# Antibody Substitutions Against a GntR-Type Helix-Turn-Helix Domain

Target, the HTH gntR-type domain-containing protein from Dactylosporangium (possibly one domain of it): MPADNNGDDRPEWERVAAGLRARIKAGQPGDRLPSIAELGAEYGVGATTVKMAISHLRATGEVRTRRGMGTFIPSGPADAAGD

Starting design, an antibody Fv with a heavy-chain variable domain (HC) and a light-chain variable domain (LC): VH: DVQLQESGPSLVKPSQTLSLTCSVTGDSISNGAWSWIRKFPGNRLEYMGYVDEEEDTYYNPSLKSRISITRDTSKNQYYLDLNSVTTEDTATYYCANIQYGYWGQGTLVTVSA VL: DIVLTQSPATLSVTPGNSVSLSCRASQSVEDKLHWYQQKSHESPRLLIKAASERMSGIPSRFSGSGSGTDFTLSINSVETEDFGMYFCQQTYTQNITFGGGTKLEIK

Here is the predicted structure of the unmutated complex.
Amino acid sequence: MPADNNGDDRPEWERVAAGLRARIKAGQPGDRLPSIAELGAEYGVGATTVKMAISHLRATGEVRTRRGMGTFIPSGPADAAGD
Amino acid sequence: DVQLQESGPSLVKPSQTLSLTCSVTGDSISNGAWSWIRKFPGNRLEYMGYVDEEEDTYYNPSLKSRISITRDTSKNQYYLDLNSVTTEDTATYYCANIQYGYWGQGTLVTVSA
Amino acid sequence: DIVLTQSPATLSVTPGNSVSLSCRASQSVEDKLHWYQQKSHESPRLLIKAASERMSGIPSRFSGSGSGTDFTLSINSVETEDFGMYFCQQTYTQNITFGGGTKLEIK
Repeated sequence: MPADNNGDDRPEWERVAAGLRARIKAGQPGDRLPSIAELGAEYGVGATTVKMAISHLRATGEVRTRRGMGTFIPSGPADAAGD
Repeated sequence: DVQLQESGPSLVKPSQTLSLTCSVTGDSISNGAWSWIRKFPGNRLEYMGYVDEEEDTYYNPSLKSRISITRDTSKNQYYLDLNSVTTEDTATYYCANIQYGYWGQGTLVTVSA
Repeated sequence: DIVLTQSPATLSVTPGNSVSLSCRASQSVEDKLHWYQQKSHESPRLLIKAASERMSGIPSRFSGSGSGTDFTLSINSVETEDFGMYFCQQTYTQNITFGGGTKLEIK
């Protein structure tokens, strides 16, 4: 498994979270994010670590999870056109 | 209109377990993540942890497994248990949902011999 | 652990004037920095999400800017209902942290 983290000393789950955030920034609302298994393989980490990262991003609203469907980029909040 | 309300004892003796309830109205706790946050004397805030819709939890390492956060979706309530309290646990305790910025009014808990 | 340092600790202002409140993070939090207002005996109120996204119902005189480590909450033409405590919060890491607060008081 590749261990090149470019000197990133953050905990493994934080590095997974950073990777997901980069994908969210590059993606579109509604896009499906990689599965827990795919992220585990990509980052060389166990499923528990990936679940912790997803759990945090779910708690902050950066992703949404649909049971049995996976993890998705949120479609964005309601239109917030000014007062 | 979502409201969160803390309830529980205002005075707890050292070495006991502090147990608080958050009652939620206007939204279901079956979705999202539901947090506990405390404010110490002097206005310092500390994030304590959450329980989410998958029953996944996060706990602040500073609480060293003294903390447990659980929920009961049938009552639309979630709970804080903090074991082995000391006077340093004296604080105002808030329940909160950080995704949307919903906070309860807070409840002051004093830990005193 | 990410430390958020807010300055100044207290800011006295005459209504009608504008102010800026600072929050500095000990390491980059990207844009995962949020601003709350808390008045005496009230719940905290989320003003600004993700550095610059004003929440629904928050007056347009409130704005946020910055990214990485340096963040600013600006209040144009302060009104008497604006005084109270202002906290920043980061959610970049799972160990969520808050700043020490800035007290905005009327001169």

GntR-type domains are best known as the DNA-binding parts of bacterial transcription regulators. Residues are numbered sequentially along each chain, so antibody positions do not follow a standard antibody scheme. All structures and binding effects described here are computed, not measured. Whether any of these designs really binds is unknown.

The modelled site combines helices, strands and loops of the target. In the starting design, HC faced the target helix containing S55, H56, R58 and A59, along with neighbouring T60 and G61. HC Y50 formed side-chain hydrogen bonds to S55 and to the backbone of S55 and H56. HC D52 and D56 paired with the positive charge of target R58, and HC E53 lay against that residue. In CDR-H3, HC Q99 rested on T60 and G61, while HC A33 in CDR-H1 sat against A59.

LC covered the neighbouring surface. LC K32 paired with target E62 despite lying near the like-charged R21. LC T91 and Y92 used their backbones to hydrogen-bond to R21, and T91 also reached H56 in this way. LC Q94 touched W13 and H56, and LC I96 lay against H56.

Each variant below was made from the best design so far and compared with it.

## 1. HC D52G

This substitution replaced an acidic CDR-H2 residue with glycine. Predicted affinity was higher, and the change was carried forward. D52 had hydrogen-bonded to target S55 and formed a salt bridge with R58; G52 made no lasting contact. HC D56 kept its own salt bridge with R58 and gained a hydrogen bond to S55, although HC Y50 no longer lay against S55. A plausible reading is that one nearby acid could cover for the other.

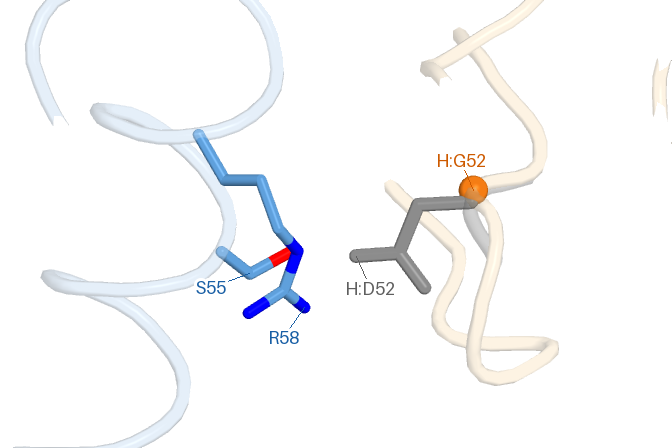
HC D52G near target residues S55 and R58, with the old side chain in gray, the new one in orange and the target's residues in blue. These views use one predicted model apiece and draw its polar contacts as dashes; the text counts only contacts that most of the models share.

## 2. HC I29V

This CDR-H1 substitution exchanged one nonpolar side chain for a slightly smaller one. Predicted affinity was essentially unchanged, so the variant was not adopted. Neither I29 nor V29 made a lasting contact with the target, which probably explains why so mild a change had little effect.

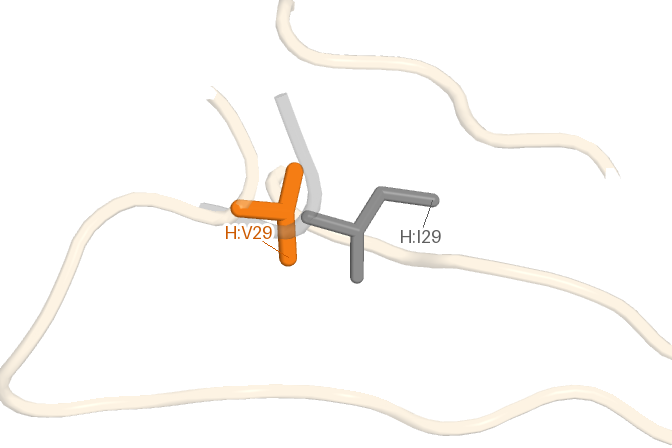
HC I29V, with no target residue close enough to be drawn.

## 3. HC I29V + LC T93L

Here the same CDR-H1 substitution was joined by one in CDR-L3, where leucine replaced the smaller, polar threonine. The pair gave higher predicted affinity, and both changes were carried forward. T93 had rested on target W13, whereas L93 lay against E14. Position 29 still made no lasting contact, and I29V alone had been neutral, so T93L probably accounts for most of the gain. Its larger nonpolar surface may be what helped.

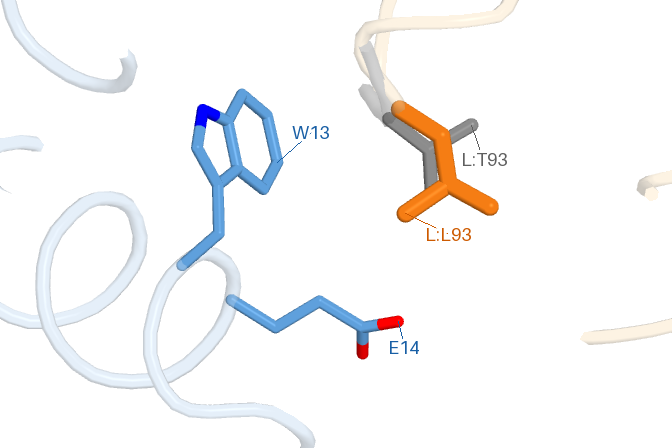
LC T93L near target residues W13 and E14.

## 4. HC D56I + HC Q99R

This variant exchanged an acid for a nonpolar residue in CDR-H2 and a neutral residue for a positively charged one in CDR-H3. Its predicted affinity was far lower, and the best design so far stood. D56 had bonded to target S55 and R58, while Q99 had rested on T60 and G61. The model could not place the variant reliably, so no replacement contacts can be described. This test alone cannot divide the loss between the two substitutions.

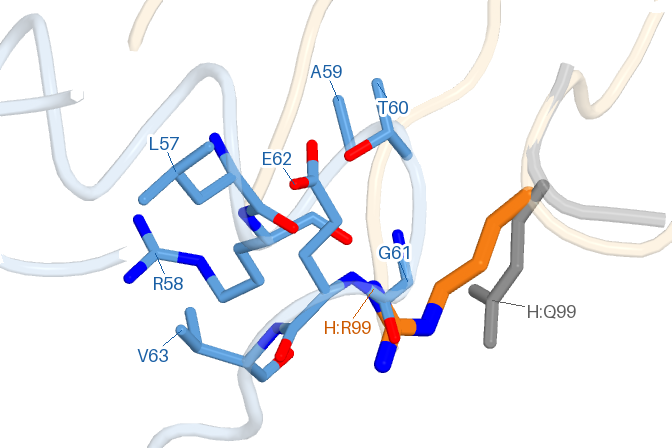
HC Q99R laid onto the earlier design's pose, near target residues including R58, T60 and G61.

## 5. HC Q99R

This variant tested the CDR-H3 substitution by itself. Predicted affinity was again far lower, and the change was dropped. Q99 had lain against target T60 and G61; with R99, the binding pose could not be settled. Q99R is therefore enough to cause a large predicted loss without D56I. Arginine's bulk and positive charge probably suit this spot poorly, since target R58 is nearby.

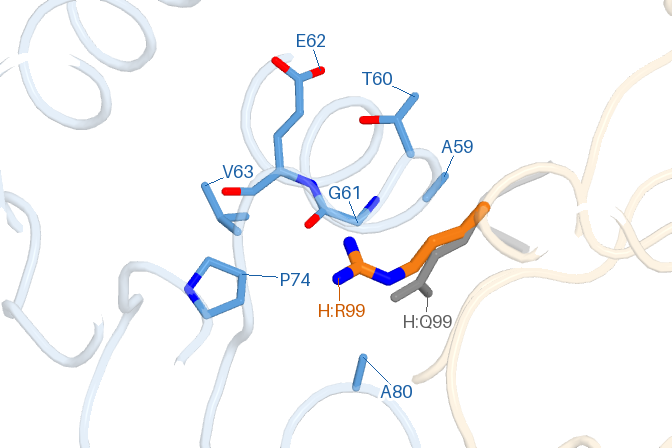
HC Q99R laid onto the earlier design's pose, near target residues including A59, T60 and G61.

## 6. HC E53S + HC D56N + LC I96S

Two substitutions removed negative charges from CDR-H2, and the third replaced a nonpolar CDR-L3 residue with a small polar one. Together they gave far lower predicted affinity and were not kept. Before the change, E53 lay against target R58, D56 bonded to S55 and R58, and LC I96 rested on H56. No dependable pose emerged afterwards. Less negative charge facing R58 may have contributed, but the three effects cannot be separated.

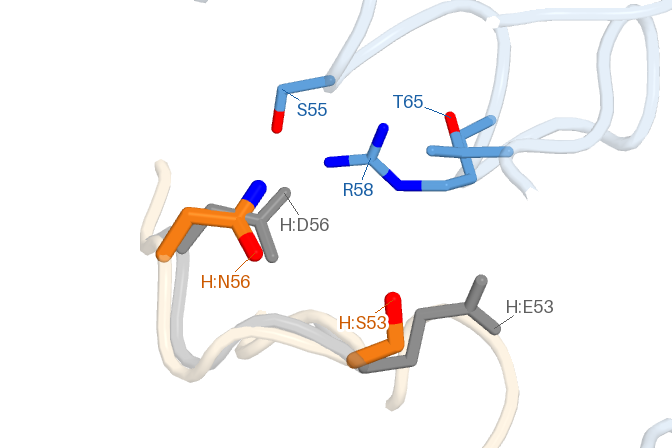
HC E53S and D56N laid onto the earlier design's pose, near target residues S55, R58 and T65.

## 7. LC Y92G

This CDR-L3 substitution removed a large aromatic side chain. Predicted affinity was far lower, and tyrosine was retained. Y92 had hydrogen-bonded to target R21 through its backbone, a type of bond that glycine could also make in principle. The variant's pose was unreliable, however, so the fate of that bond is uncertain. The loss suggests that the aromatic side chain matters in a way the listed contact does not show.

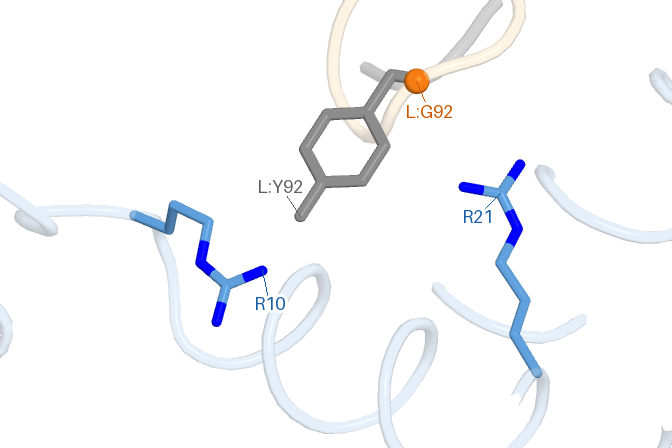
LC Y92G near target residues R10 and R21.

## 8. LC Y92D

At the same position, aspartate introduced a negative charge close to a target arginine. Predicted affinity was still far lower, so Y92 remained. D92 preserved the backbone hydrogen bond to target R21 and even added a salt bridge with it. These contacts do not explain the loss. As with glycine, the missing aromatic ring is a possible cause, and the new charge pair evidently did not compensate for it in the prediction.

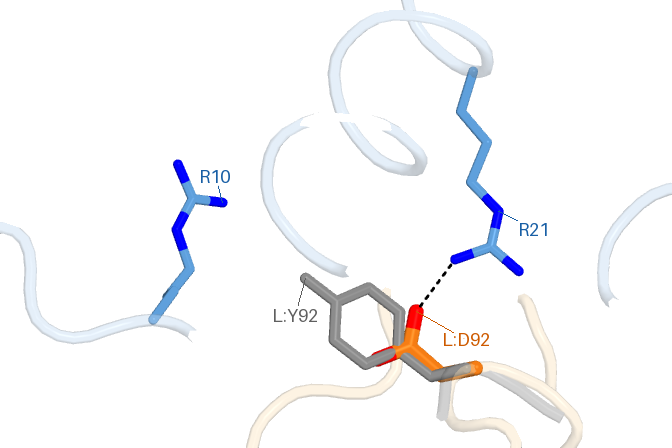
LC Y92D near target residues R10 and R21.

## 9. HC D27N + HC Y50F + HC D56G

This variant changed one CDR-H1 residue and two CDR-H2 residues. Predicted affinity was far lower, and none of the changes was adopted. D27 had made no lasting target contact. Y50 had hydrogen-bonded to S55 and to the backbone of S55 and H56 while resting on A59, and D56 had bonded to S55 and R58. The new pose was unresolved. Phenylalanine lacks tyrosine's hydroxyl and glycine lacks aspartate's charge, so either loss could have contributed.

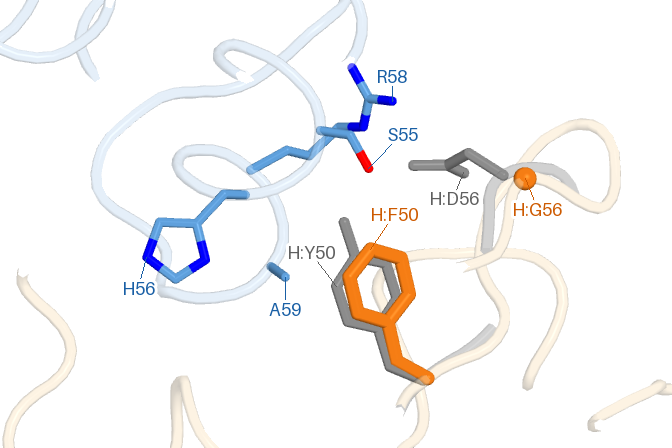
HC Y50F and D56G laid onto the earlier design's pose, near target residues S55, H56, R58 and A59.

## 10. HC Y100R + LC Y92F

One substitution placed a positive charge in CDR-H3; the other removed only the hydroxyl from LC Y92. The pair had far lower predicted affinity and was set aside. HC Y100 had merely grazed target A81, and LC Y92 had held R21 through its backbone. In the variant, neither new residue kept a lasting target contact, and the whole binding pose moved. Which substitution caused the shift remains unclear.

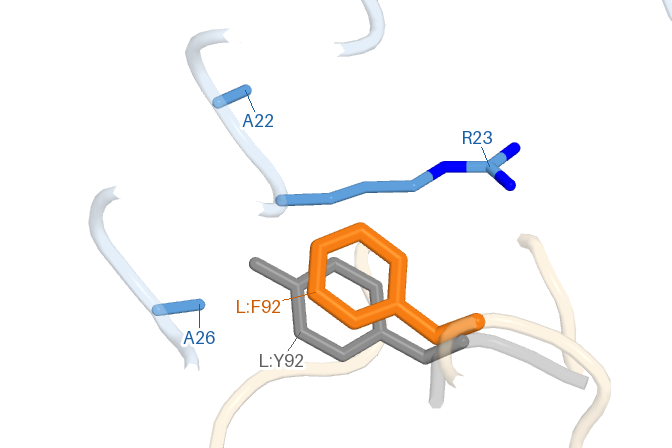
LC Y92F with the old binder laid onto the new pose, near target residues A22, R23 and A26.

## 11. LC K32L + LC T91S

This variant replaced a charged CDR-L1 residue with a nonpolar one and made a smaller change in CDR-L3. Predicted affinity was far lower, so both original residues stayed. K32 had paired with target E62 and lain against R21 and E62. T91 had rested on T60 and used its backbone to bond to R21 and H56. The variant had no trustworthy pose. Leucine cannot form K32's salt bridge, a likely handicap, but the contribution of T91S is unknown.

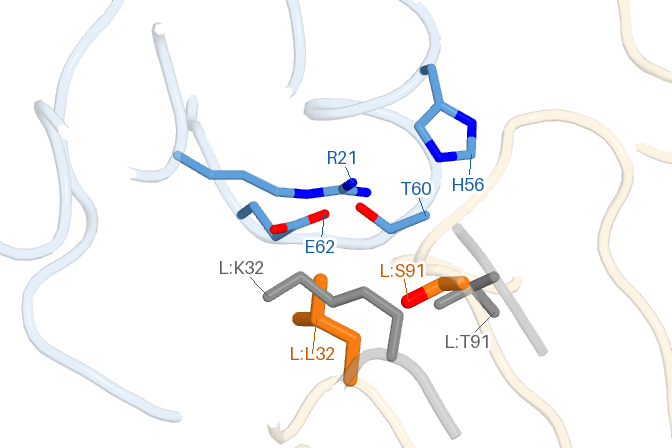
LC K32L and T91S near target residues R21, H56, T60 and E62.

## 12. HC A33G + LC K32R

These substitutions removed a small side chain from CDR-H1 and exchanged one positive residue for another in CDR-L1. The result was far lower predicted affinity, and neither was retained. HC A33 had sat against target A59, while LC K32 had paired with E62. The model gave no dependable replacement pose. Because arginine keeps the positive charge, loss of charge cannot explain this result, and the two substitutions were not tested separately.

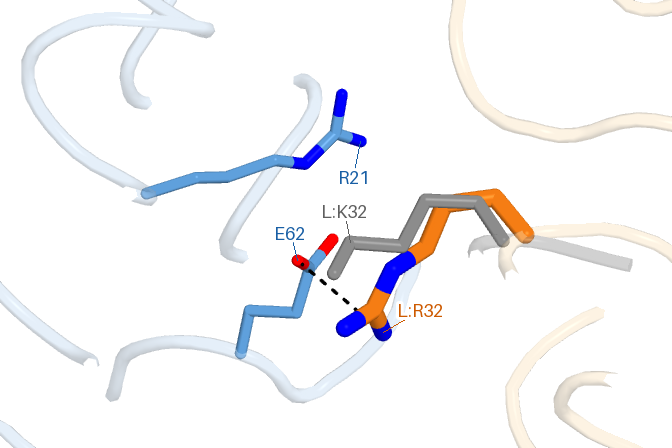
LC K32R near target residues R21 and E62.

## 13. HC Q99E

This single CDR-H3 substitution replaced neutral glutamine with negatively charged glutamate. Predicted affinity was far lower, and Q99 stayed. Q99 had rested on target T60 and G61. E99 instead lay against R58 and R64, formed a salt bridge with R58, and bonded to the backbone of T65; its own backbone bonded to R64. The binder shifted, and HC Y50 lost its hydrogen bonds to S55. The new charge may have favored the arginines at the expense of the original fit.

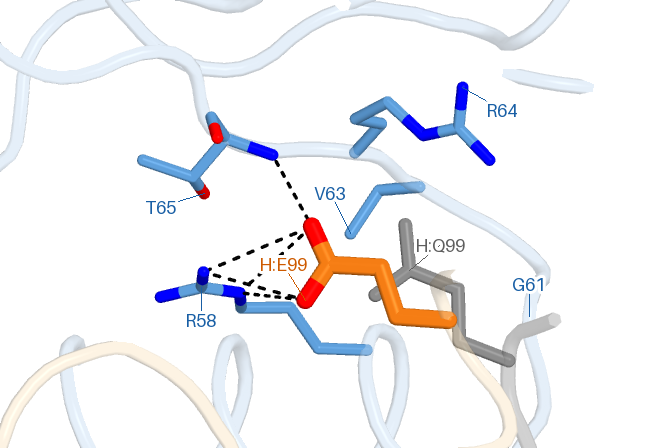
HC Q99E with the old binder laid onto the new pose, near target residues including R58, R64 and T65.

## 14. LC L93H

In CDR-L3, histidine replaced the nonpolar leucine. Predicted affinity was lower, so L93 was kept. L93 had lain against target E14; H93 touched both W13 and E14 and hydrogen-bonded to E14. On contacts alone, the variant looks no poorer, so they do not account for its result. Histidine's greater polarity may be a disadvantage here.

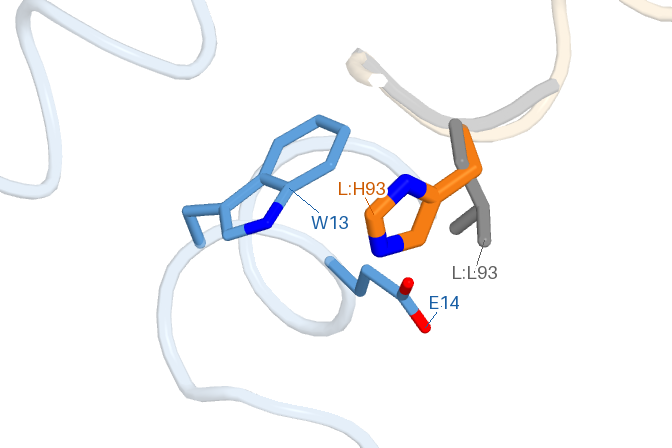
LC L93H near target residues W13 and E14.

## 15. HC Y50H

This CDR-H2 substitution replaced tyrosine with the smaller histidine. Predicted affinity was far lower, and Y50 was retained. Y50 had hydrogen-bonded to target S55 and to the backbone of S55 and H56, as well as resting on A59. H50 kept only the contact with A59. Losing the hydrogen bonds is the likeliest explanation, since the contact that survived was not enough to preserve the prediction.

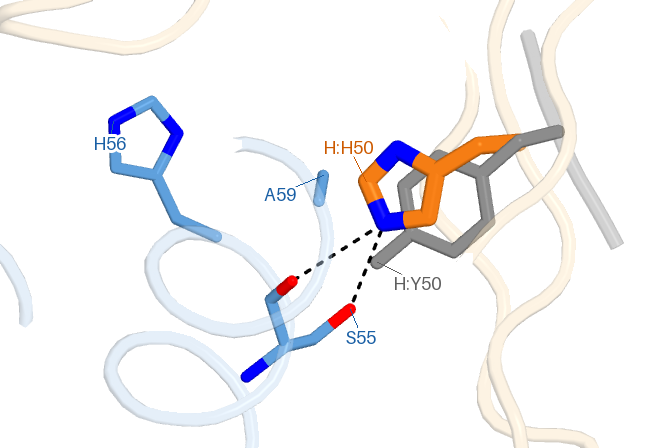
HC Y50H near target residues S55, H56 and A59.

## 16. HC G32Q + HC G52D + HC D56I

This variant enlarged a CDR-H1 residue, restored the original aspartate at position 52, and made position 56 nonpolar. Predicted affinity was higher, and all three changes were carried forward. G32 and G52 had made no lasting contacts, while D56 had bonded to target S55 and R58. Now D52 made those bonds, I56 lay against M52 and S55, and Q32 only brushed A81. HC E53 gained a salt bridge with R58, HC Y58 reached M52, and HC I98 reached A59. HC Y50 lost its bond to the S55 backbone, and LC Q94 lost contact with H56. Moving the acid to position 52 may have freed position 56 for nonpolar contact, but the gain belongs to the combination.

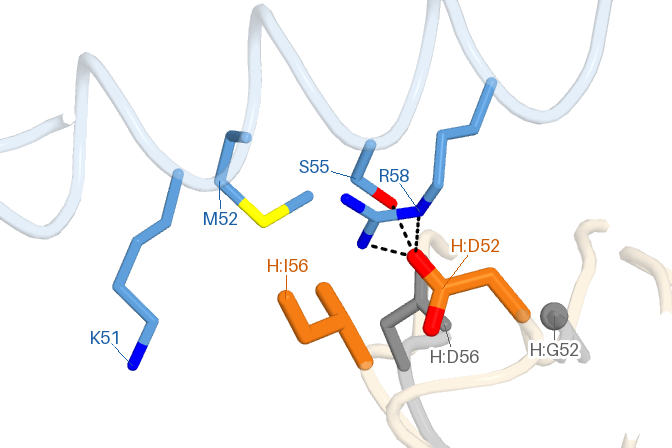
HC G52D and D56I near target residues K51, M52, S55 and R58.

## 17. LC T91L + LC L93E

Two CDR-L3 substitutions made position 91 larger and nonpolar and position 93 negatively charged. Predicted affinity was far lower, and the best design so far was unchanged. L91 retained T91's contacts with target R21, H56 and T60. L93 had lain against E14, but E93 placed a like charge near it, a probable source of repulsion. Across the interface, HC E53 lost its salt bridge with R58, and HC Q99 lost a backbone hydrogen bond with A59. A separate effect of T91L cannot be excluded.

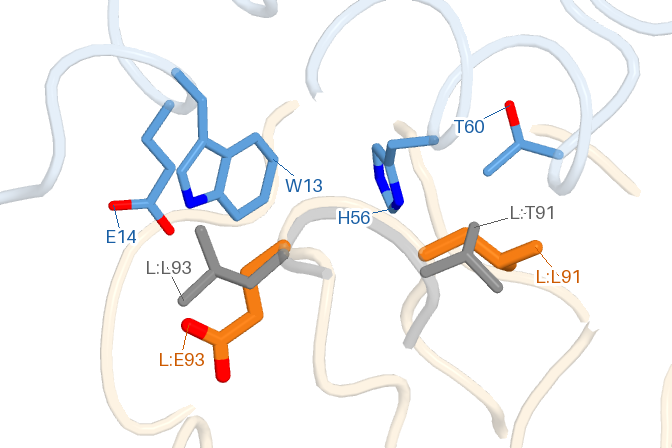
LC T91L and L93E near target residues W13, E14, H56 and T60.

## 18. HC Y100F + LC L93P

The CDR-H3 substitution removed a hydroxyl, and the CDR-L3 one introduced a rigid proline. Predicted affinity was far lower, and both were rejected. Y100's side chain had hydrogen-bonded to the backbone of target A80 and A81, and L93 had rested on E14. The variant's pose could not be trusted. Phenylalanine cannot make the hydroxyl's hydrogen bonds, but proline may also have disturbed its loop, so the cause stays open.

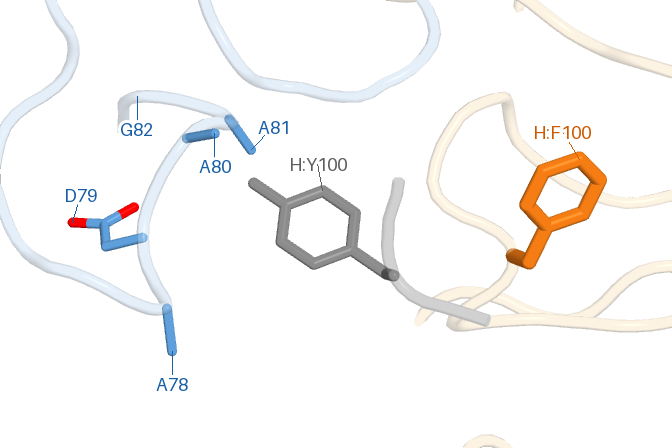
HC Y100F laid onto the earlier design's pose, near target residues including A80 and A81.

## The best design and what this target wants

The best design overall was variant 16. It differs from the start by HC I29V, G32Q and D56I and by LC T93L, with HC D52 back in place. Its predicted affinity is far higher than that of the starting design.

Best design: VH: DVQLQESGPSLVKPSQTLSLTCSVTGDSVSNQAWSWIRKFPGNRLEYMGYVDEEEITYYNPSLKSRISITRDTSKNQYYLDLNSVTTEDTATYYCANIQYGYWGQGTLVTVSA VL: DIVLTQSPATLSVTPGNSVSLSCRASQSVEDKLHWYQQKSHESPRLLIKAASERMSGIPSRFSGSGSGTDFTLSINSVETEDFGMYFCQQTYLQNITFGGGTKLEIK

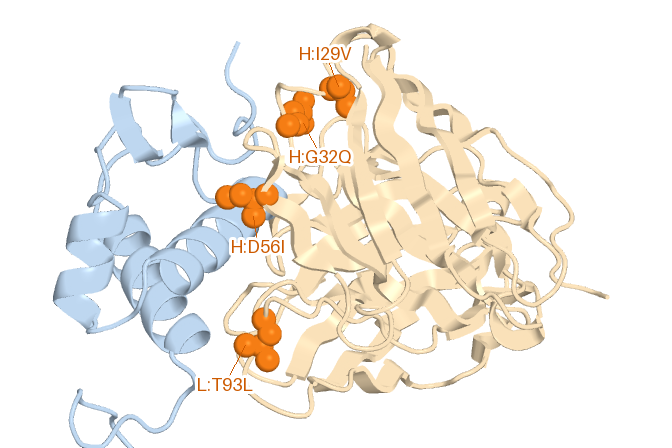
The whole final complex, with the target in pale blue, the binder in pale orange, and the side chains that differ from the start as orange spheres.

The predictions favor a heavy chain that meets S55 and R58 with well-placed acids and hydrogen-bonding groups. HC Y50 is best left as tyrosine: histidine failed alone, and phenylalanine failed in company. Acidic residues in CDR-H2 suit R58, but they need not fill every position. D52 could be lost while D56 remained, and D56 could become isoleucine when D52 returned alongside G32Q. In that setting, a nonpolar residue at 56 suits M52 and S55.

HC Q99 calls for a neutral polar side chain beside T60 and G61, as either charge brought a large predicted loss by itself. HC Y100 is a sensible residue to keep for its bonds to A80 and A81, though both of its replacements were tested only with other changes.

On the light chain, the predictions favor tyrosine at 92, even though its listed contact with R21 comes from the backbone. Glycine and aspartate each failed alone; phenylalanine failed only in a pair. At 93, a nonpolar leucine beside E14 looks better than threonine or histidine. Glutamate and proline also did badly there, but in combinations. LC K32, paired with E62, is worth keeping, as are LC T91 and I96 and HC A33, but the evidence for these positions is shared among several substitutions. HC position 29 appears tolerant of a small nonpolar change.

The main thing to avoid is judging a substitution by one attractive new contact. LC Y92D and HC Q99E both gained salt bridges with target arginines, yet their predicted affinity fell sharply. The predictions favor adding charge only where the surrounding fit survives.